The target is the DUF306 domain-containing protein from Cohaesibacter celericrescens.

Target sequence: MKLTFAACLLASNFVSGTSQAQSLPPEQIKSILKLTKANWVAYRNYNGQQLVYFTHLESWKCGLTTVQYGLNDQPLNNNWPLAKCDEKQPNQVTKERPYLAFPLGHVKSIKLKLTFIDQTDSEIVEFKAP

Starting binder sequence: QDEEEEFLQALQSYLQFVRRNEGPGDEPYRDAMAAAIANVIERIEEYMREHGSDSPELRRLLREFKRSKRRYERNQ

Here is the predicted structure of the unmutated complex.
Amino acid sequence: MKLTFAACLLASNFVSGTSQAQSLPPEQIKSILKLTKANWVAYRNYNGQQLVYFTHLESWKCGLTTVQYGLNDQPLNNNWPLAKCDEKQPNQVTKERPYLAFPLGHVKSIKLKLTFIDQTDSEIVEFKAP
Amino acid sequence: QDEEEEFLQALQSYLQFVRRNEGPGDEPYRDAMAAAIANVIERIEEYMREHGSDSPELRRLLREFKRSKRRYERNQ
């Protein structure tokens, strides 16, 4: 099975949660993101490309203001353009392509720093490519 | 202790989220959720090993996350 990040497709196909959907308090989202650090980035080799997915961060965007990153030990000079929070569907991933694409083997590691809605920062977390 | 209380609260909040979203869904969404839950299960087990913890609340949360993981897997 090809791994399109069907989270985008799931969000479009799964409006069943909208009747109960409500953004969690910002402090709870922060705690969840700290609990789920392993999921902040997912690497996939797909169709001759190396994909770096931010789908989990998109699911929790209502607790975030910025996602900064740096590839291959470069400075954190890049921002992932988070989709706008929708309080009616806060966990819906709306981006069609919640990933960056590179030549195979291009990204050896990525470092991320999150800024939460209360303006505090996460620690910098490194994700080595498999 | 404050660190354990924060950990337990984060686990409880995430459990509420995963349970609220249980139900019919397409296969890629259910796969992603099952994988995310598996990572949390691993984090709980690591925490228990590191702290020698055997608290009833951690055991309950571990059982509930394992149950939720199975529910996301069953409709594949």

All structures and effects on binding described here come from computational predictions, not from measurements.

Problem: What does replacing S with A at position 13, in the binder's first helix, do to the starting design?

Solution: The replacement is predicted to be neutral. Alanine drops serine's hydroxyl and generally suits a helix, but the binder has no reliable placement on the target with either residue. The starting design remains the running best.

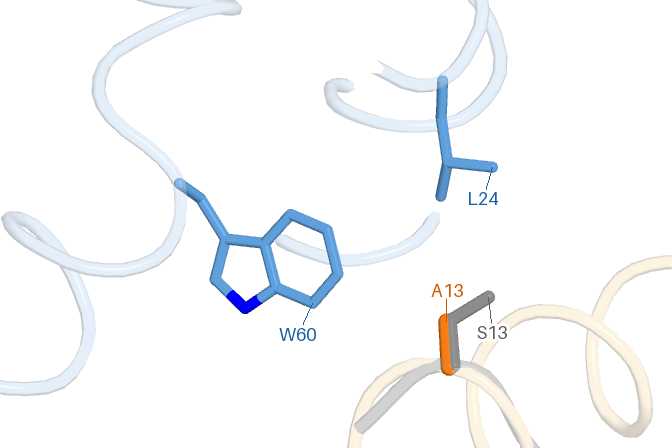
S to A at binder position 13 near target L24 and W60, with the old binder overlaid on the new pose, the old side chain gray, the new one orange and target residues blue. In every panel, a dashed line is a polar contact in that particular model; the text counts only contacts that most of the models share.

Problem: How does R to M at position 43, in the binder's second helix, fare?

Solution: This one is expected to hurt. Methionine keeps a long side chain while removing the positive charge. Neither version settles convincingly on the target, so contacts cannot explain the setback, and R43 stays.

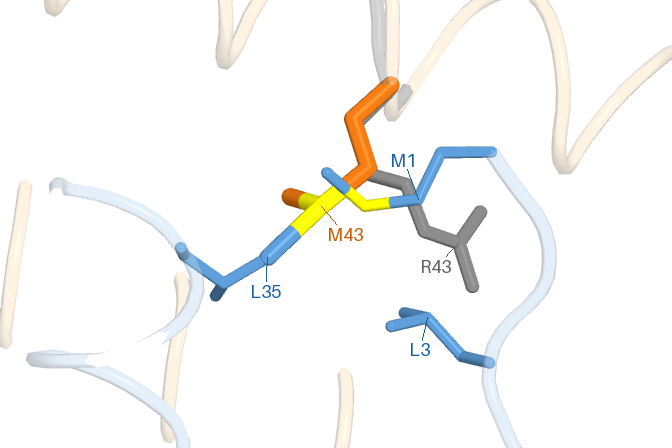
R to M at binder position 43, with the old binder overlaid on the new pose and target M1, L3 and L35 drawn.

Problem: What happens with P to F at position 28, also in the second helix?

Solution: The replacement is predicted to be strongly beneficial. Where the proline version had no dependable pose, binder F28 now rests against R44 and Y53 on the target's strands. An aromatic ring suits both tyrosine's ring and arginine's long, flat-tipped side chain, so it plausibly anchors the binder. Removing proline may also change how this part of the helix forms. This variant becomes the running best.

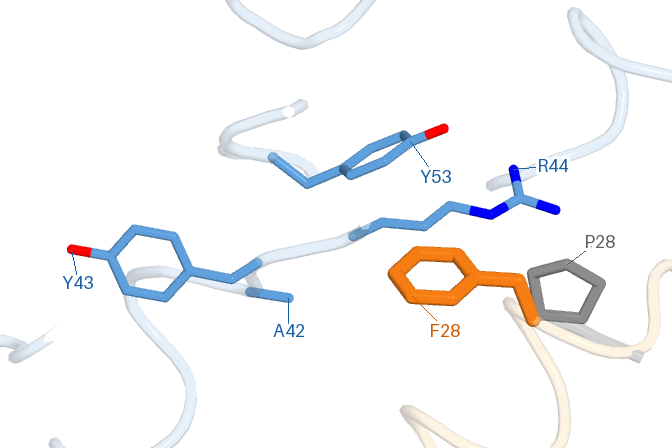
P to F at binder position 28, with the old binder overlaid on the new pose and target A42, Y43, R44 and Y53 drawn.

Problem: Does R to K at position 59, in the binder's third helix, make a difference?

Solution: No real change in binding is predicted. Both residues are positively charged, and neither keeps a contact with the target. The running best retains R59.

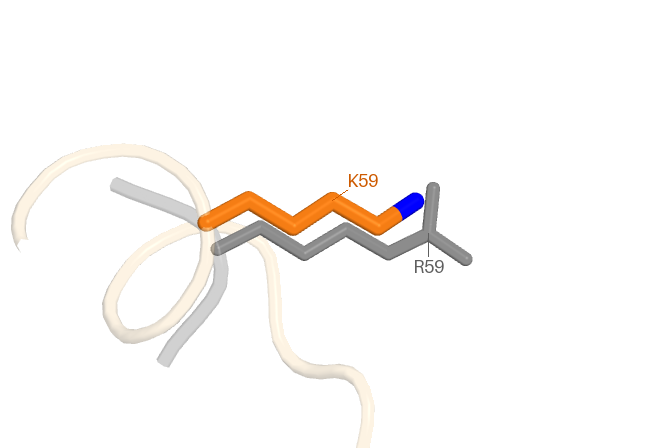
R to K at binder position 59, with no target residue near enough to draw.

Problem: What comes of shortening a first-helix side chain, with Q to N at position 9?

Solution: The predicted effect is neutral. Binder Q9 leans against target Q28, whereas N9 reaches the same residue through a hydrogen bond involving the backbone. Binder Y14 also loses its contact with target H56. These shifts seem either minor or balanced, and Q9 is kept.

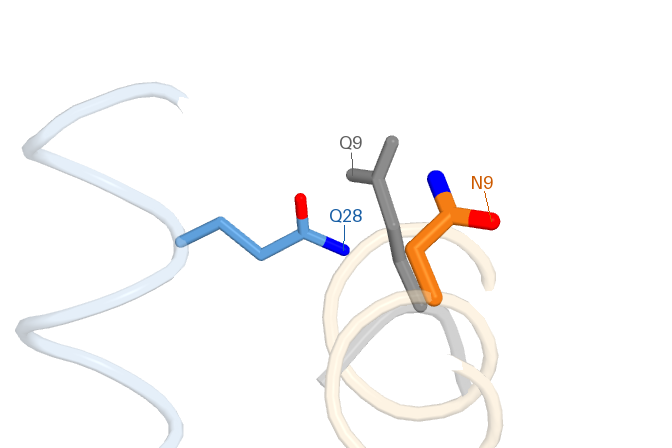
Q to N at binder position 9, beside target Q28.

Problem: How does the design respond to a charge reversal, R to E at position 63 in the third helix?

Solution: It is expected neither to help nor to hurt. Neither side chain engages the target consistently, which probably explains why the sign of the charge matters so little. The running best is unchanged.

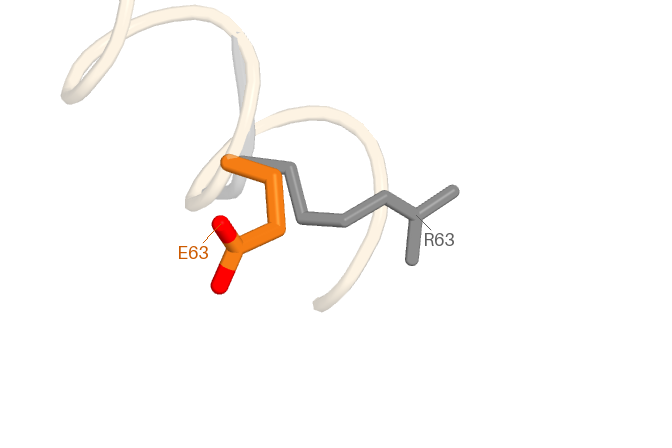
R to E at binder position 63, with no target residue within drawing range.

Problem: What is the effect of A to T at position 10, in the first helix?

Solution: Threonine is expected to help. Binder A10 touches only target S31, while T10 also reaches I32 and L35 on the same target helix. Its branched side chain carries a methyl group that suits these nonpolar neighbours, so fuller packing is the likely reason. The gain comes even though binder Y14 loses contact with target H56. T10 joins F28 in the running best.

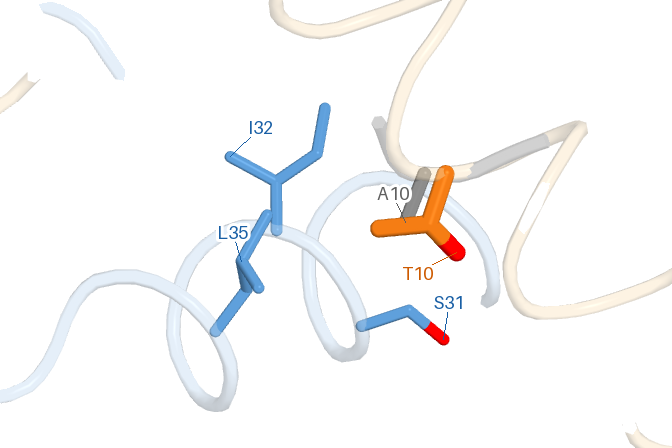
A to T at binder position 10, with target S31, I32 and L35.

Problem: With F28 and T10 in the binder, what does S to A at position 13 do?

Solution: It is again predicted to be neutral. This time there is an interface to inspect: binder S13 hydrogen-bonds to target Q28, and A13, lacking a hydroxyl, simply sits against it. Binder Q9 also loses touch with target Q28. The hydrogen bond appears dispensable, perhaps because water can satisfy the same groups. S13 stays.

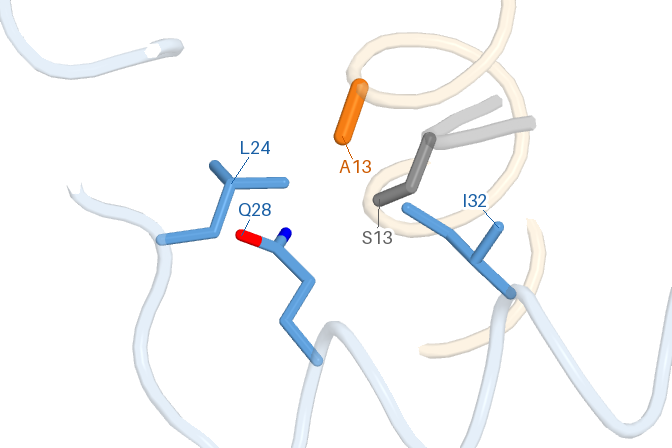
S to A at binder position 13, with target L24, Q28 and I32.

Problem: How does F to E at position 17, further along the first helix, turn out?

Solution: The replacement is predicted to be severely deleterious. Binder F17 lies against target S59, W60 and N91, and E17 keeps W60 and N91 but loses S59. The binder's R20 also loses its hydrogen bond to target N91, and a new contact between binder Y14 and target W60 does not make up the difference.

Glutamate probably makes a poor substitute because it offers tryptophan no aromatic face, and shielding its charge from water is costly. The running best keeps F17.

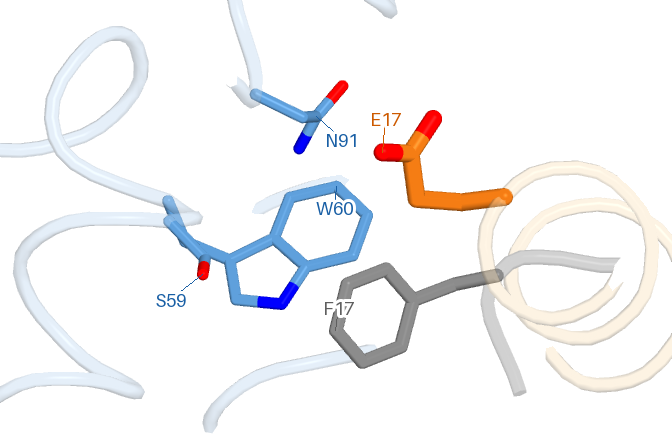
F to E at binder position 17, with target S59, W60 and N91.

Problem: What follows from P to E at position 56, in the third helix?

Solution: Predicted binding stays about the same. Glutamate adds a charge and frees the backbone from proline's ring, but neither residue has a lasting contact with the target. Removing a proline is evidently not enough in itself, and the variant is set aside.

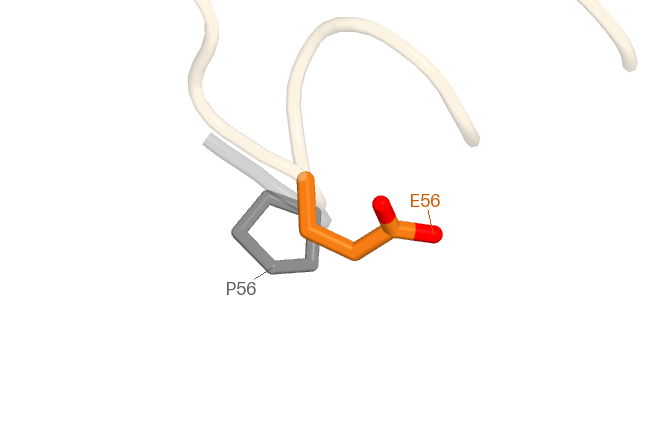
P to E at binder position 56, with no target residue close enough to show.

Problem: What about A to T at position 36, in the binder's second helix?

Solution: This replacement is predicted to be beneficial. Binder A36 touches target N39, and the threonine holds that contact while extending to the target's own T36. Elsewhere, binder Y14 gains contacts with target L35 and W60.

A small side chain with both polar and nonpolar parts seems well matched to these threonine and asparagine neighbours. The benefit could come from that local fit, from the better seating of binder Y14, or from both. The variant becomes the running best.

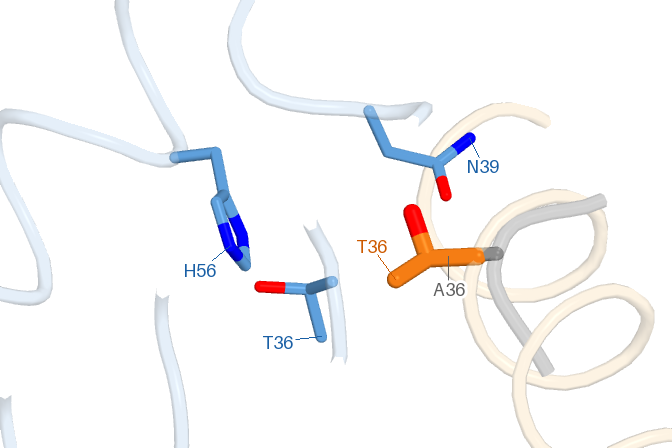
A to T at binder position 36, with target T36, N39 and H56.

Problem: Now that the binder carries T10 and T36, how does Q to N at position 9 behave?

Solution: Once more, the prediction is neutral. Binder Q9 rests on target Q28, while the shorter N9 now makes no persistent contact at all. Taken with the earlier asparagine variant, this suggests that position 9 contributes little. Q9 remains.

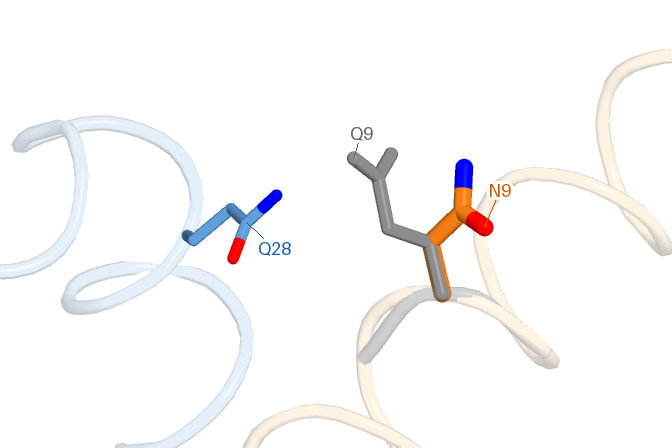
Q to N at binder position 9 in the threonine-bearing design, beside target Q28.

Problem: What does trimming a second-helix side chain, with I to A at position 44, do?

Solution: Little effect on binding is expected. Neither residue is in regular contact with the target, although binder Y14 loses its contact with target L35 in the alanine variant. That indirect change seems tolerable, and the running best retains I44.

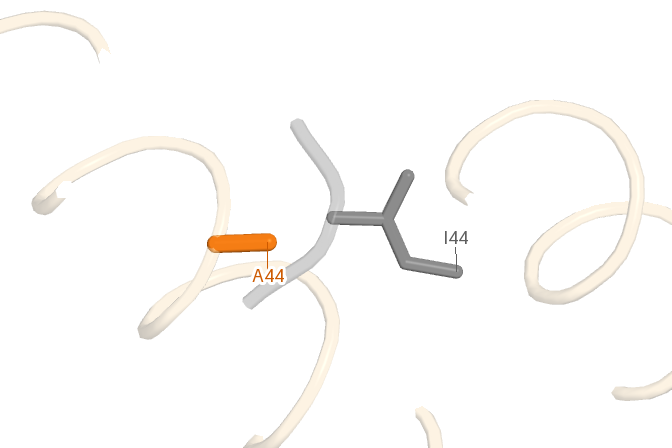
I to A at binder position 44, with no target residue near enough to appear.

Problem: How does R to K at position 43, in the second helix, compare with the running best?

Solution: Lysine is predicted to be neutral. Both side chains lie against target L35, presumably using the nonpolar stretch below their charged tips. The earlier methionine result might point to a preference for charge here, but it came from a binder with no reliable pose, so the comparison is weak. R43 is kept.

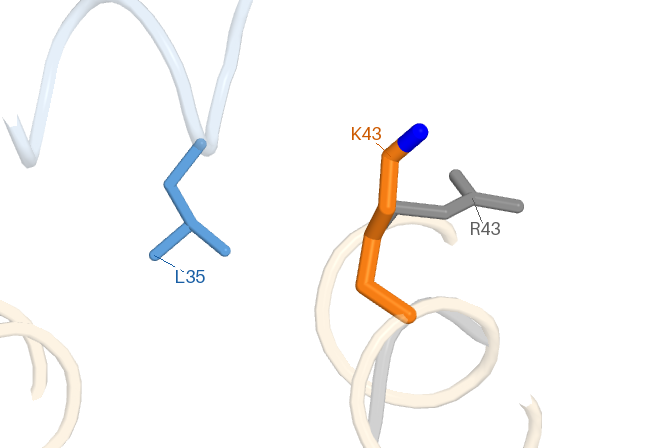
R to K at binder position 43, next to target L35.

Problem: What results from a longer side chain in the second helix, A to Q at position 32?

Solution: The replacement is expected to make no real difference. Binder A32 has no stable contact, whereas Q32 stretches to A42 on a target strand. Alanine's methyl group offers the amide no hydrogen-bonding partner, which may be why the added contact earns so little. The binder keeps A32.

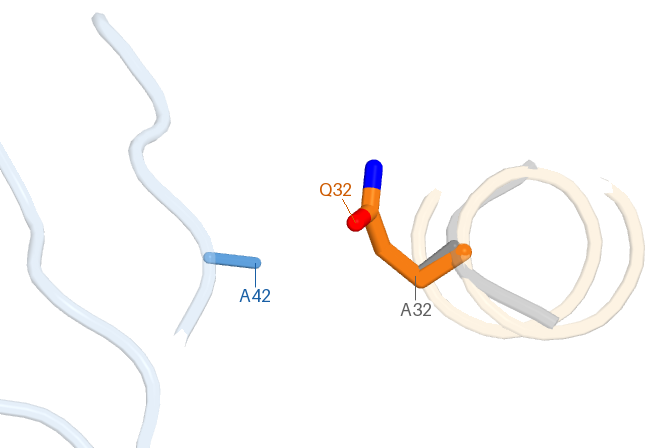
A to Q at binder position 32, next to target A42.

Problem: Does reversing a second-helix charge, with E to R at position 45, change anything?

Solution: It is predicted to be neutral. Neither glutamate nor arginine holds on to the target from this position, so there is no apparent charge pairing to gain or lose. The running best stands.

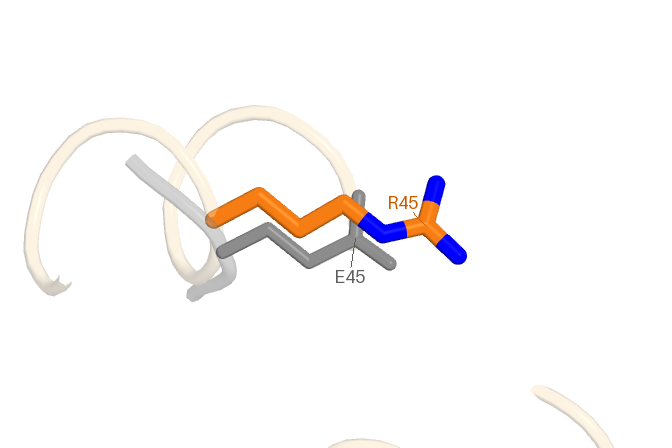
E to R at binder position 45, with no target residue close enough to draw.

Problem: What happens with N to I at position 39, in the binder's second helix?

Solution: Isoleucine is expected to hurt. Binder N39 hydrogen-bonds to the target's N39, a loop residue, while I39 cannot form that side-chain bond and only grazes target A38. Binder T36 picks up a hydrogen bond to target N39, but binder T10, L11 and Y14 all lose contact with target L35.

The likely reading is that a branched nonpolar residue fits this polar spot poorly and disturbs the first helix's packing as well. The binder keeps N39.

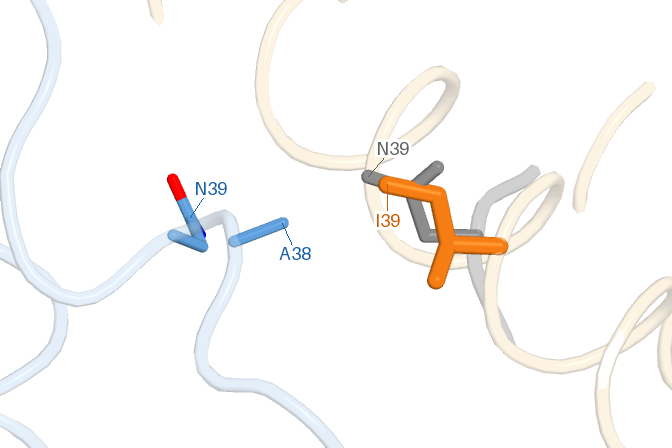
N to I at binder position 39, with target A38 and N39.

The best design overall carries P to F at position 28, A to T at position 10 and A to T at position 36. It is predicted to bind far better than the starting design, and its interface is modelled with confidence.

Final binder sequence: QDEEEEFLQTLQSYLQFVRRNEGPGDEFYRDAMAATIANVIERIEEYMREHGSDSPELRRLLREFKRSKRRYERNQ

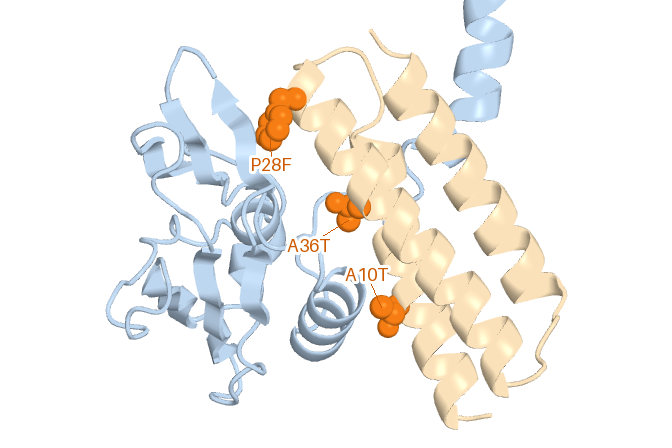
The whole final complex, with the target pale blue, the binder pale orange and the side chains that differ from the start as orange spheres.

For this target, the predictions favor aromatic side chains at two separate places. Binder F28 covers the strand residues A42, R44 and Y53 of the target, and binder F17 meets target S59, W60 and N91. Binder Y14 adds another ring against target I32, L35, T36 and W60, and binder Y29 rests on target T55, though neither tyrosine was tested by replacement.

Target L35 is a hub for nonpolar packing in the model, gathering binder T10, L11, Y14, V40 and R43. Threonine is favored over alanine at binder positions 10 and 36, where a little extra bulk reaches more of the target. Position 39 appears to want a hydrogen-bonding side chain, such as asparagine, to pair with target N39, while position 43 accepts arginine or lysine.

The predictions argue against glutamate at binder position 17, isoleucine at 39 and, less clearly, methionine at 43. They show little to gain from the replacements tried at binder positions 9, 13 and 32, or at 44, 45, 56, 59 and 63, which make no steady contact with the target.